Swapping residues in a minibinder against a TerB family protein

The target is a TerB family tellurite resistance protein from Ignavibacteria.

Target sequence: MAFTLLDKSNYLKGLLIIARKDNHLADSEKNILKSIAEKLGFASDFYEETIKNLLGNKHIKDEPIKFSNEKIAASFISDGLKLAFSDKKIHDAEIDWLKTTAVKNSLEEDWFNKELDKIGKESNLSLKSDPTLLSII

Starting binder sequence: NEYDEEINELLAEMLWIALAVKFGKRNIKTEQDIIDLAEALKVFNKLEDEYLYFEDQGLVSKSQRKAFKKIMKIANQ

All structures and effects on binding described here are computed, not measured.

Step 1. The binder's Ala20 grazes target Leu5 and Ser9, and its Val43 grazes target Leu6. How do A20Y and V43M together change affinity?

Prediction: They probably lower it sharply, so the starting design is kept. Tyr20 lies against target Leu5, Leu6 and Ser9, while Met43 finds no lasting partner. On the binder's second helix, Asp33 reaches target Leu5, but Asp36 and Ala40 lose their contacts. The added bulk may displace that helix.

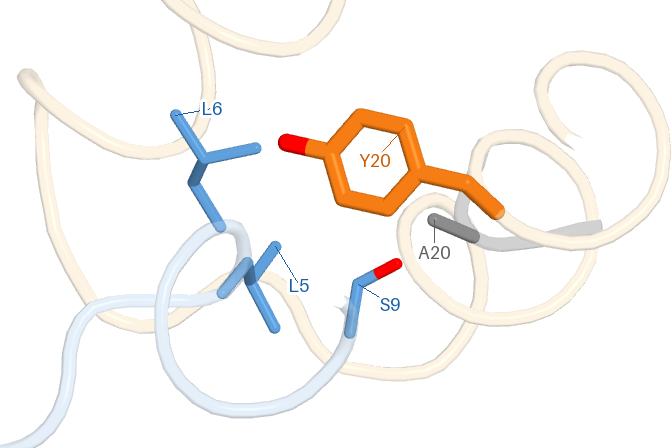
A20Y beside target Leu5, Leu6 and Ser9, with the old side chain gray, the new one orange and target residues blue, as in all close-ups. Only one of the repeated predictions is pictured each time, with dashes for its possible hydrogen bonds; a bond that most other predictions lack is treated as absent in the text.

Step 2. Binder Glu9 rests on target Lys61, while binder Lys22 touches target Phe46 and forms a salt bridge with Glu49. Do E9Y and K22M make this a weaker binder?

Prediction: Yes, weaker, and both are dropped. Tyr9 touches target His59 as well as Lys61. Met22 keeps the Phe46 contact but has no charge to pair with Glu49, a plausible cost, though the swaps are not separated here.

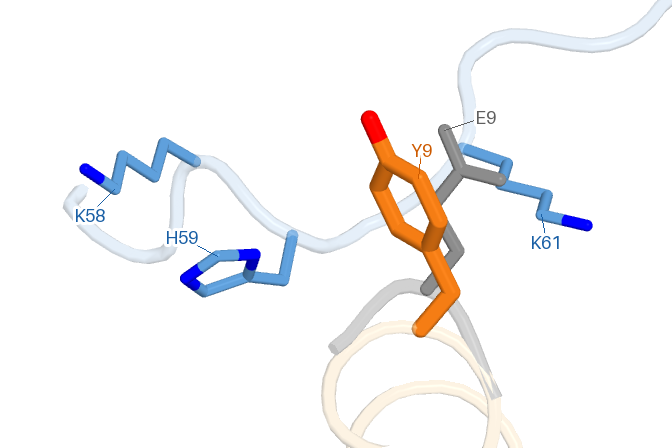
E9Y with target Lys58, His59 and Lys61.

Step 3. Glu5, early in the binder's first helix, only brushes target His59. Does E5D weaken or strengthen the association?

Prediction: It weakens it, so Glu5 stays. Asp5 makes no consistent contact, and binder Leu19 loses touch with target Thr50. The shorter acid may fall short of His59, although so faint a contact hardly explains the result.

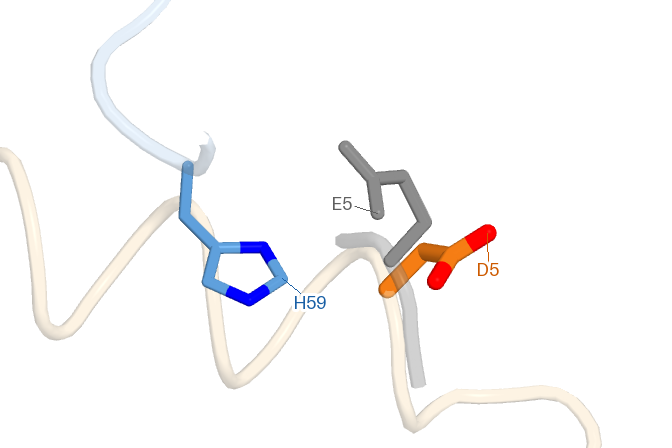
E5D near target His59.

Step 4. Binder Leu19 sits against target Phe46 and Thr50. How does L19I change affinity?

Prediction: It probably lowers it, and leucine is retained. Ile19 touches the same residues, so the contacts offer no explanation. Isoleucine branches nearer the backbone and may suit this helical position less well.

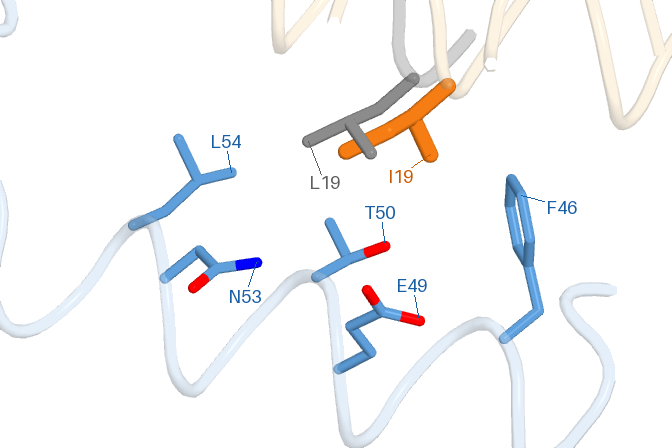
L19I among target Phe46, Glu49, Thr50, Asn53 and Leu54.

Step 5. Binder Phe23 nestles among target Leu5, Gly41, Phe42 and Phe46, and binder Glu39 skims target Leu6. Would F23H with E39K make the binder weaker?

Prediction: Not weaker, just about equivalent, and neither is adopted. His23 loses target Leu5 but keeps its other partners, and Lys39 stays at the fringe. A more polar ring seems able to do much of phenylalanine's job.

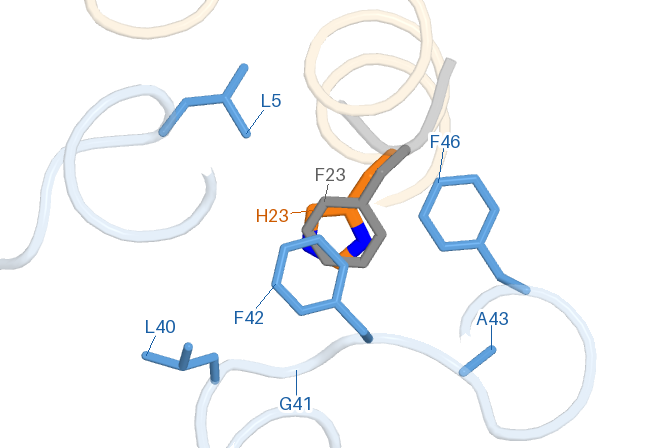
F23H with target Leu5, Gly41, Phe42 and Phe46.

Step 6. Binder Leu19 contacts target Phe46 and Thr50, while binder Gly24 scarcely reaches target Leu5. Does the L19M, G24I variant weaken or strengthen the association?

Prediction: It weakens it and is set aside. Met19 trades target Phe46 for Glu49. Binder Ile24, Asn27 and Asp33 settle on target Leu5, and binder Phe23 reaches target Lys8, but binder Trp16 loses target Leu16 and binder Ala40 loses target Leu6. The new contacts may not repay the lost hydrophobic packing.

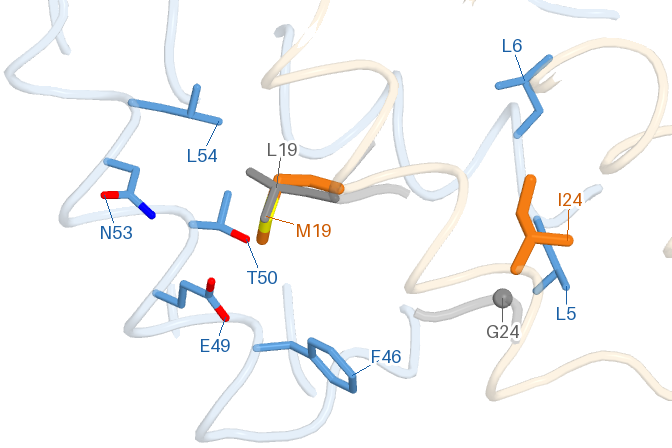
L19M and G24I with target Leu5, Leu6, Phe46, Glu49 and Thr50.

Step 7. Binder Arg26 forms a salt bridge with target Asp45, and binder Asp36 leans on target Thr4. How do R26Y and D36W change affinity?

Prediction: They probably lower it greatly, and both are discarded. The binder can no longer be placed reliably on the target. Either the lost charge pair or the bulky tryptophan could be responsible.

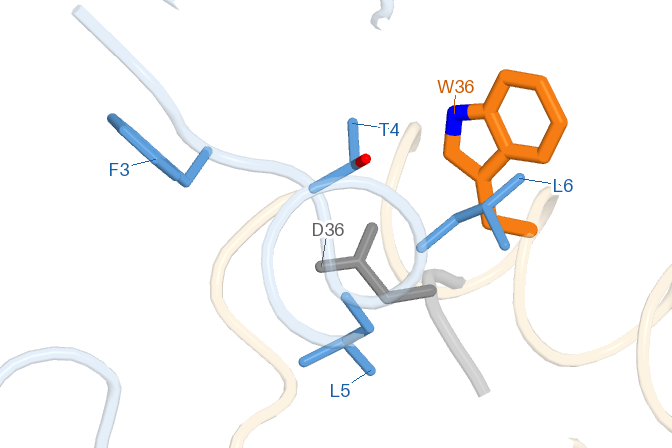
D36W with target Phe3, Thr4, Leu5 and Leu6.

Step 8. The ring of binder Phe23 touches target Leu5, Gly41, Phe42 and Phe46. Might F23Y make this a weaker binder?

Prediction: No, it is about the same, so Phe23 remains. Tyr23 preserves those contacts and adds a hydrogen bond to the backbone of target Gly41. That bond may merely offset the cost of taking the hydroxyl out of water.

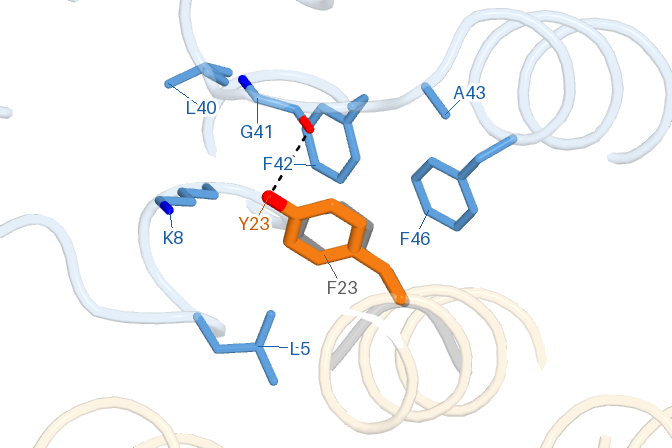
F23Y among target Leu5, Lys8, Gly41, Phe42 and Phe46.

Step 9. Binder Asp36 meets Thr4 in a loop near the start of the target chain. Does D36W alone weaken or strengthen the association?

Prediction: It weakens it severely and is not kept. No dependable bound arrangement emerges even with binder Arg26 intact, so this swap is harmful by itself. Tryptophan may be too large here, or aspartate may supply something specific.

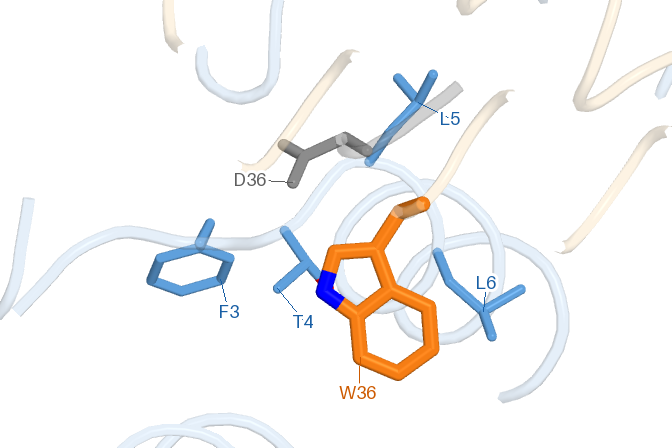
D36W beside target Phe3, Thr4, Leu5 and Leu6.

Step 10. Binder Glu13 makes a salt bridge with target Lys13, and binder Leu15 rests on target Leu54. How do E13R and L15I change affinity?

Prediction: They probably reduce it a great deal, and neither is carried forward. Arg13 pairs with target Glu63 instead, and Ile15 leaves Leu54, only grazing target Asn57. Binder Asn8 and the Trp16 backbone gain hydrogen bonds to target His59 and Ser9, respectively, and binder Ile17 meets target Leu6, but binder Ala12 loses His59. Placing a positive charge near target Lys13 may be part of the trouble.

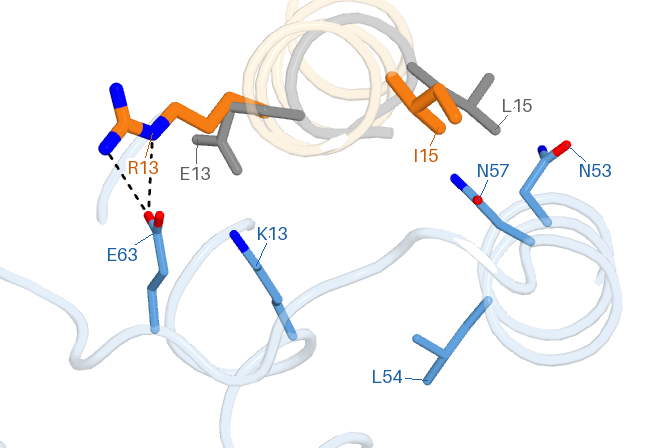
L15I and E13R with target Lys13, Asn53, Leu54, Asn57 and Glu63.

Step 11. Binder Lys22 lies along target Phe46 and pairs its charge with target Glu49. Does K22F make the binder weaker?

Prediction: Yes, weaker, so lysine stays. Phe22 keeps the Phe46 contact without the salt bridge. Methionine gives up the same interaction in step 2, which suggests that the charge matters.

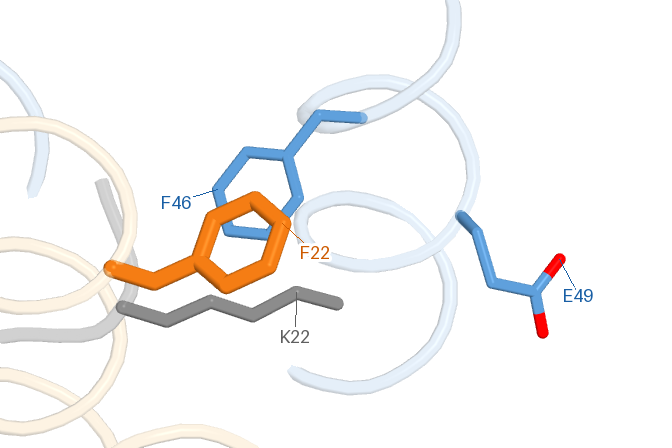
K22F with target Phe46 and Glu49.

Step 12. On the binder's second helix, Asp36 touches target Thr4 and Ala40 touches target Leu6. Do D36Y and A40F weaken or strengthen the association?

Prediction: They weaken it drastically and are dropped. The binder's position becomes too uncertain to assign contacts. Aromatic rings may overcrowd this spot, though the blame cannot be divided between them.

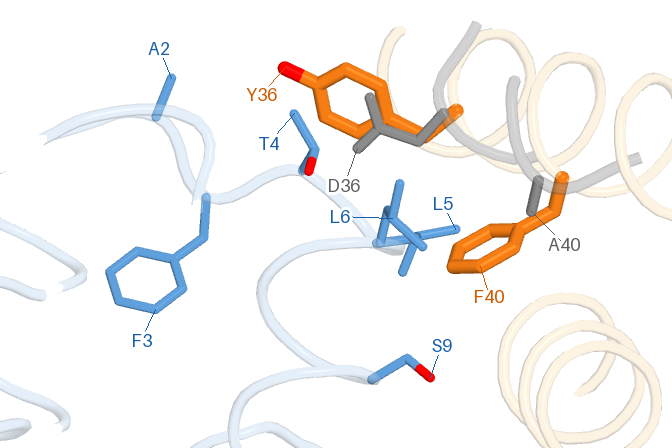
D36Y and A40F near target Phe3, Thr4, Leu5, Leu6 and Ser9.

Step 13. Trp16, midway along the binder's first helix, hydrogen bonds to the side chain and backbone of target Ser9 and touches target Lys13, Leu16, Leu54 and Ile60. How does W16I change affinity?

Prediction: It probably raises it, and this becomes the best design so far. Ile16 keeps target Lys13, Leu54 and Ile60, giving up Leu16 and the hydrogen bonds. A compact hydrophobic side chain may let the helix seat more comfortably, so fit can outweigh reach.

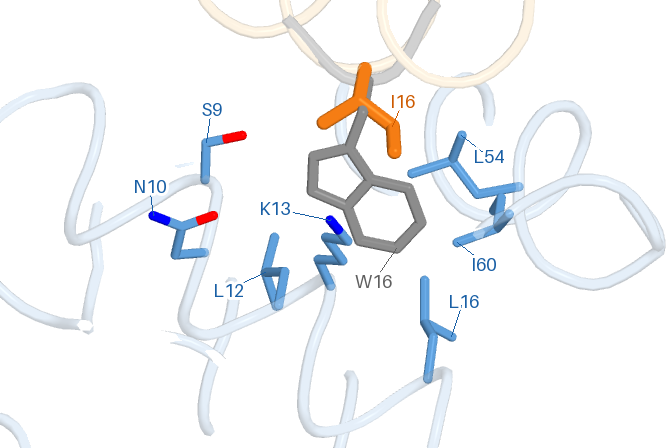
W16I among target Ser9, Lys13, Leu16, Leu54 and Ile60.

Step 14. Binder Ile16 now sits against target Lys13, Leu54 and Ile60, and binder Asp36 against target Thr4. Would I16D with D36T give a weaker binder?

Prediction: Yes, far weaker, and the W16I design stands. The modelled complex is unreliable. Burying an acid beside target Leu54 and Ile60 is probably costly, but losing Asp36 could contribute too.

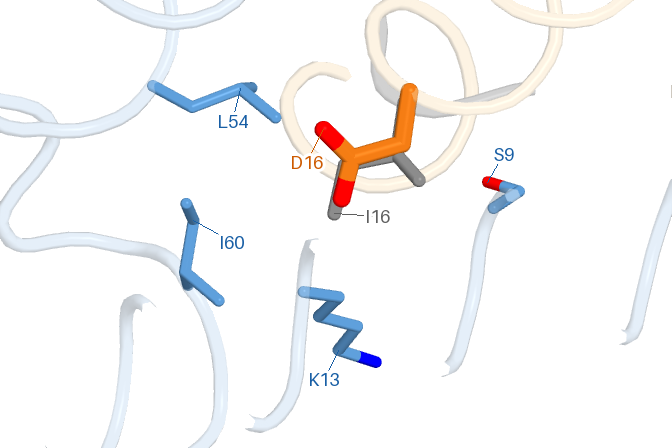
I16D, laid onto the earlier design's pose, with target Ser9, Lys13, Leu54 and Ile60.

Step 15. Binder Asn8 contacts target His59, and binder Ala20 lightly brushes target Leu5 and Ser9. Does the N8S, A20L variant weaken or strengthen the association?

Prediction: It weakens it greatly and is discarded. Ser8 still meets His59, Leu20 presses on target Leu5, Leu6, Ser9 and Phe42, and binder Arg26 gains target Phe46. However, binder Leu19 loses target Leu54, and binder Ala40 loses target Leu6. As in step 1, a larger residue 20 may act as a wedge, though neither step tests it alone.

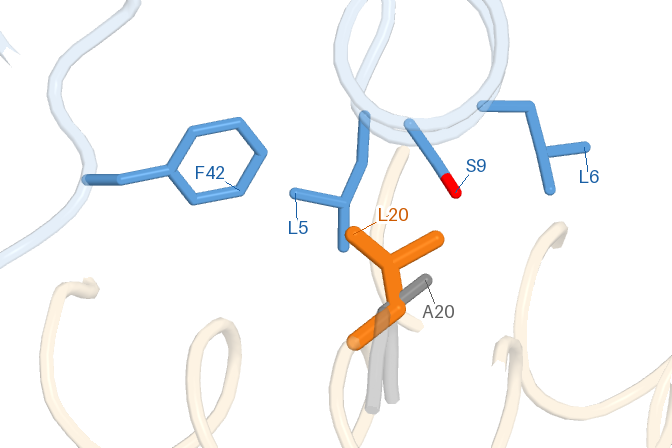
A20L with target Leu5, Leu6, Ser9 and Phe42.

Step 16. Binder Ala12 tucks against His59 and Ile60 in a target loop. How does A12E change affinity?

Prediction: It probably lowers it steeply, so alanine stays. No trustworthy placement of the binder is found. A space suited to a methyl group may not hold a longer, charged side chain.

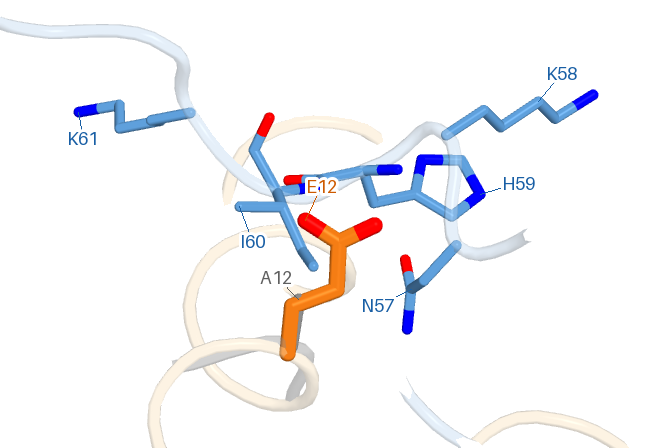
A12E, laid onto the earlier design's pose, with target Asn57, Lys58, His59, Ile60 and Lys61.

Step 17. The swap A12L puts an uncharged side chain where binder Ala12 meets target His59 and Ile60. Does it make this a weaker binder?

Prediction: Yes, much weaker, and it is dropped. Again the bound arrangement is uncertain. Since a hydrophobic replacement fares as poorly as a charged one, size is the likelier obstacle.

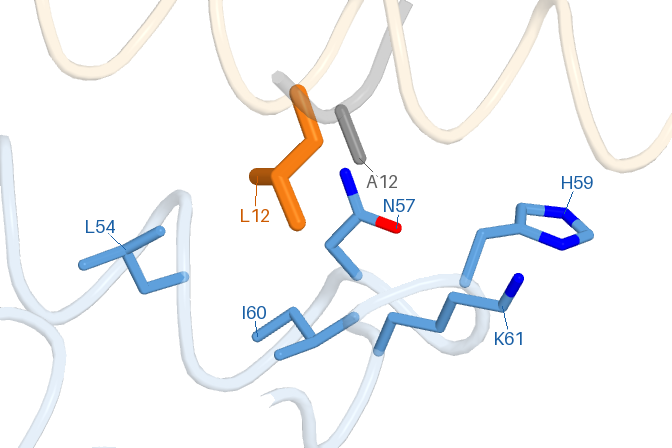
A12L with target Leu54, Asn57, His59, Ile60 and Lys61.

Step 18. Binder Glu9 touches target Lys61, and binder Leu15 now lies against target Asn53 and Leu54. Do E9S and L15T weaken or strengthen the association?

Prediction: They strengthen it, and both join the best design so far. Binder Ser9 keeps Lys61 and hydrogen bonds to the backbone of target His59, while Thr15 retains only Asn53. Binder Asp36 and Ala40 both gain target Leu5. Smaller side chains may allow a closer fit, but neither swap can be credited alone.

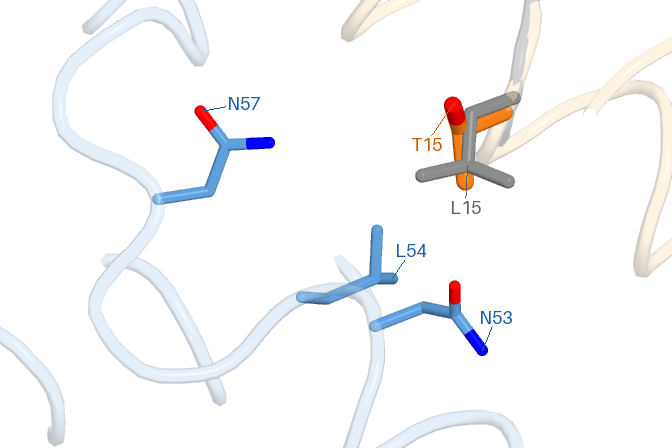
L15T with target Asn53, Leu54 and Asn57.

Which design is best overall? The one carrying E9S, L15T and W16I, which has a confidently modelled interface and is predicted to bind far better than the start.

Final binder sequence: NEYDEEINSLLAEMTIIALAVKFGKRNIKTEQDIIDLAEALKVFNKLEDEYLYFEDQGLVSKSQRKAFKKIMKIANQ

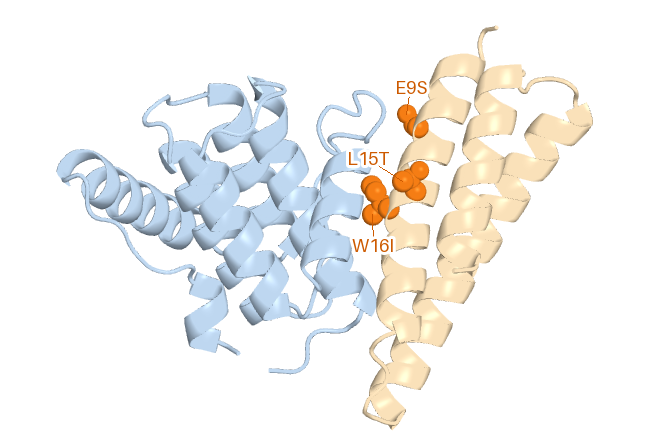
The whole final complex, with the target pale blue, the binder pale orange and the side chains that differ from the start as orange spheres.

What does this target want from a binder? The predictions favor a first helix with a closely fitting hydrophobic face: tiny Ala12 against target His59 and Ile60, compact Ile16 against target Leu54 and Ile60, and Leu19 on target Phe46 and Thr50. A ring at binder position 23 covers target Gly41, Phe42 and Phe46, with phenylalanine and tyrosine serving about equally.

Around that face, they favor complementary charges, with binder Glu13 facing target Lys13 and binder Lys22 facing target Glu49. Binder Glu5 and Ser9 hydrogen bond to target His59, and the small polar pair of binder Ser9 and Thr15 is preferred to the original residues. On the second helix, Asp36 and a small Ala40 suit the target stretch from Thr4 to Leu6.

The predictions argue against bulk at binder positions 12 and 36, shortening Glu5, isoleucine at 19 and removing the charge at 22. On the evidence of paired swaps only, they also disfavor large residues at 20 and 40, an acid at 16 and a positive charge at 13. Extra contacts seem to be worth little when they disturb the seating of the binder's helices.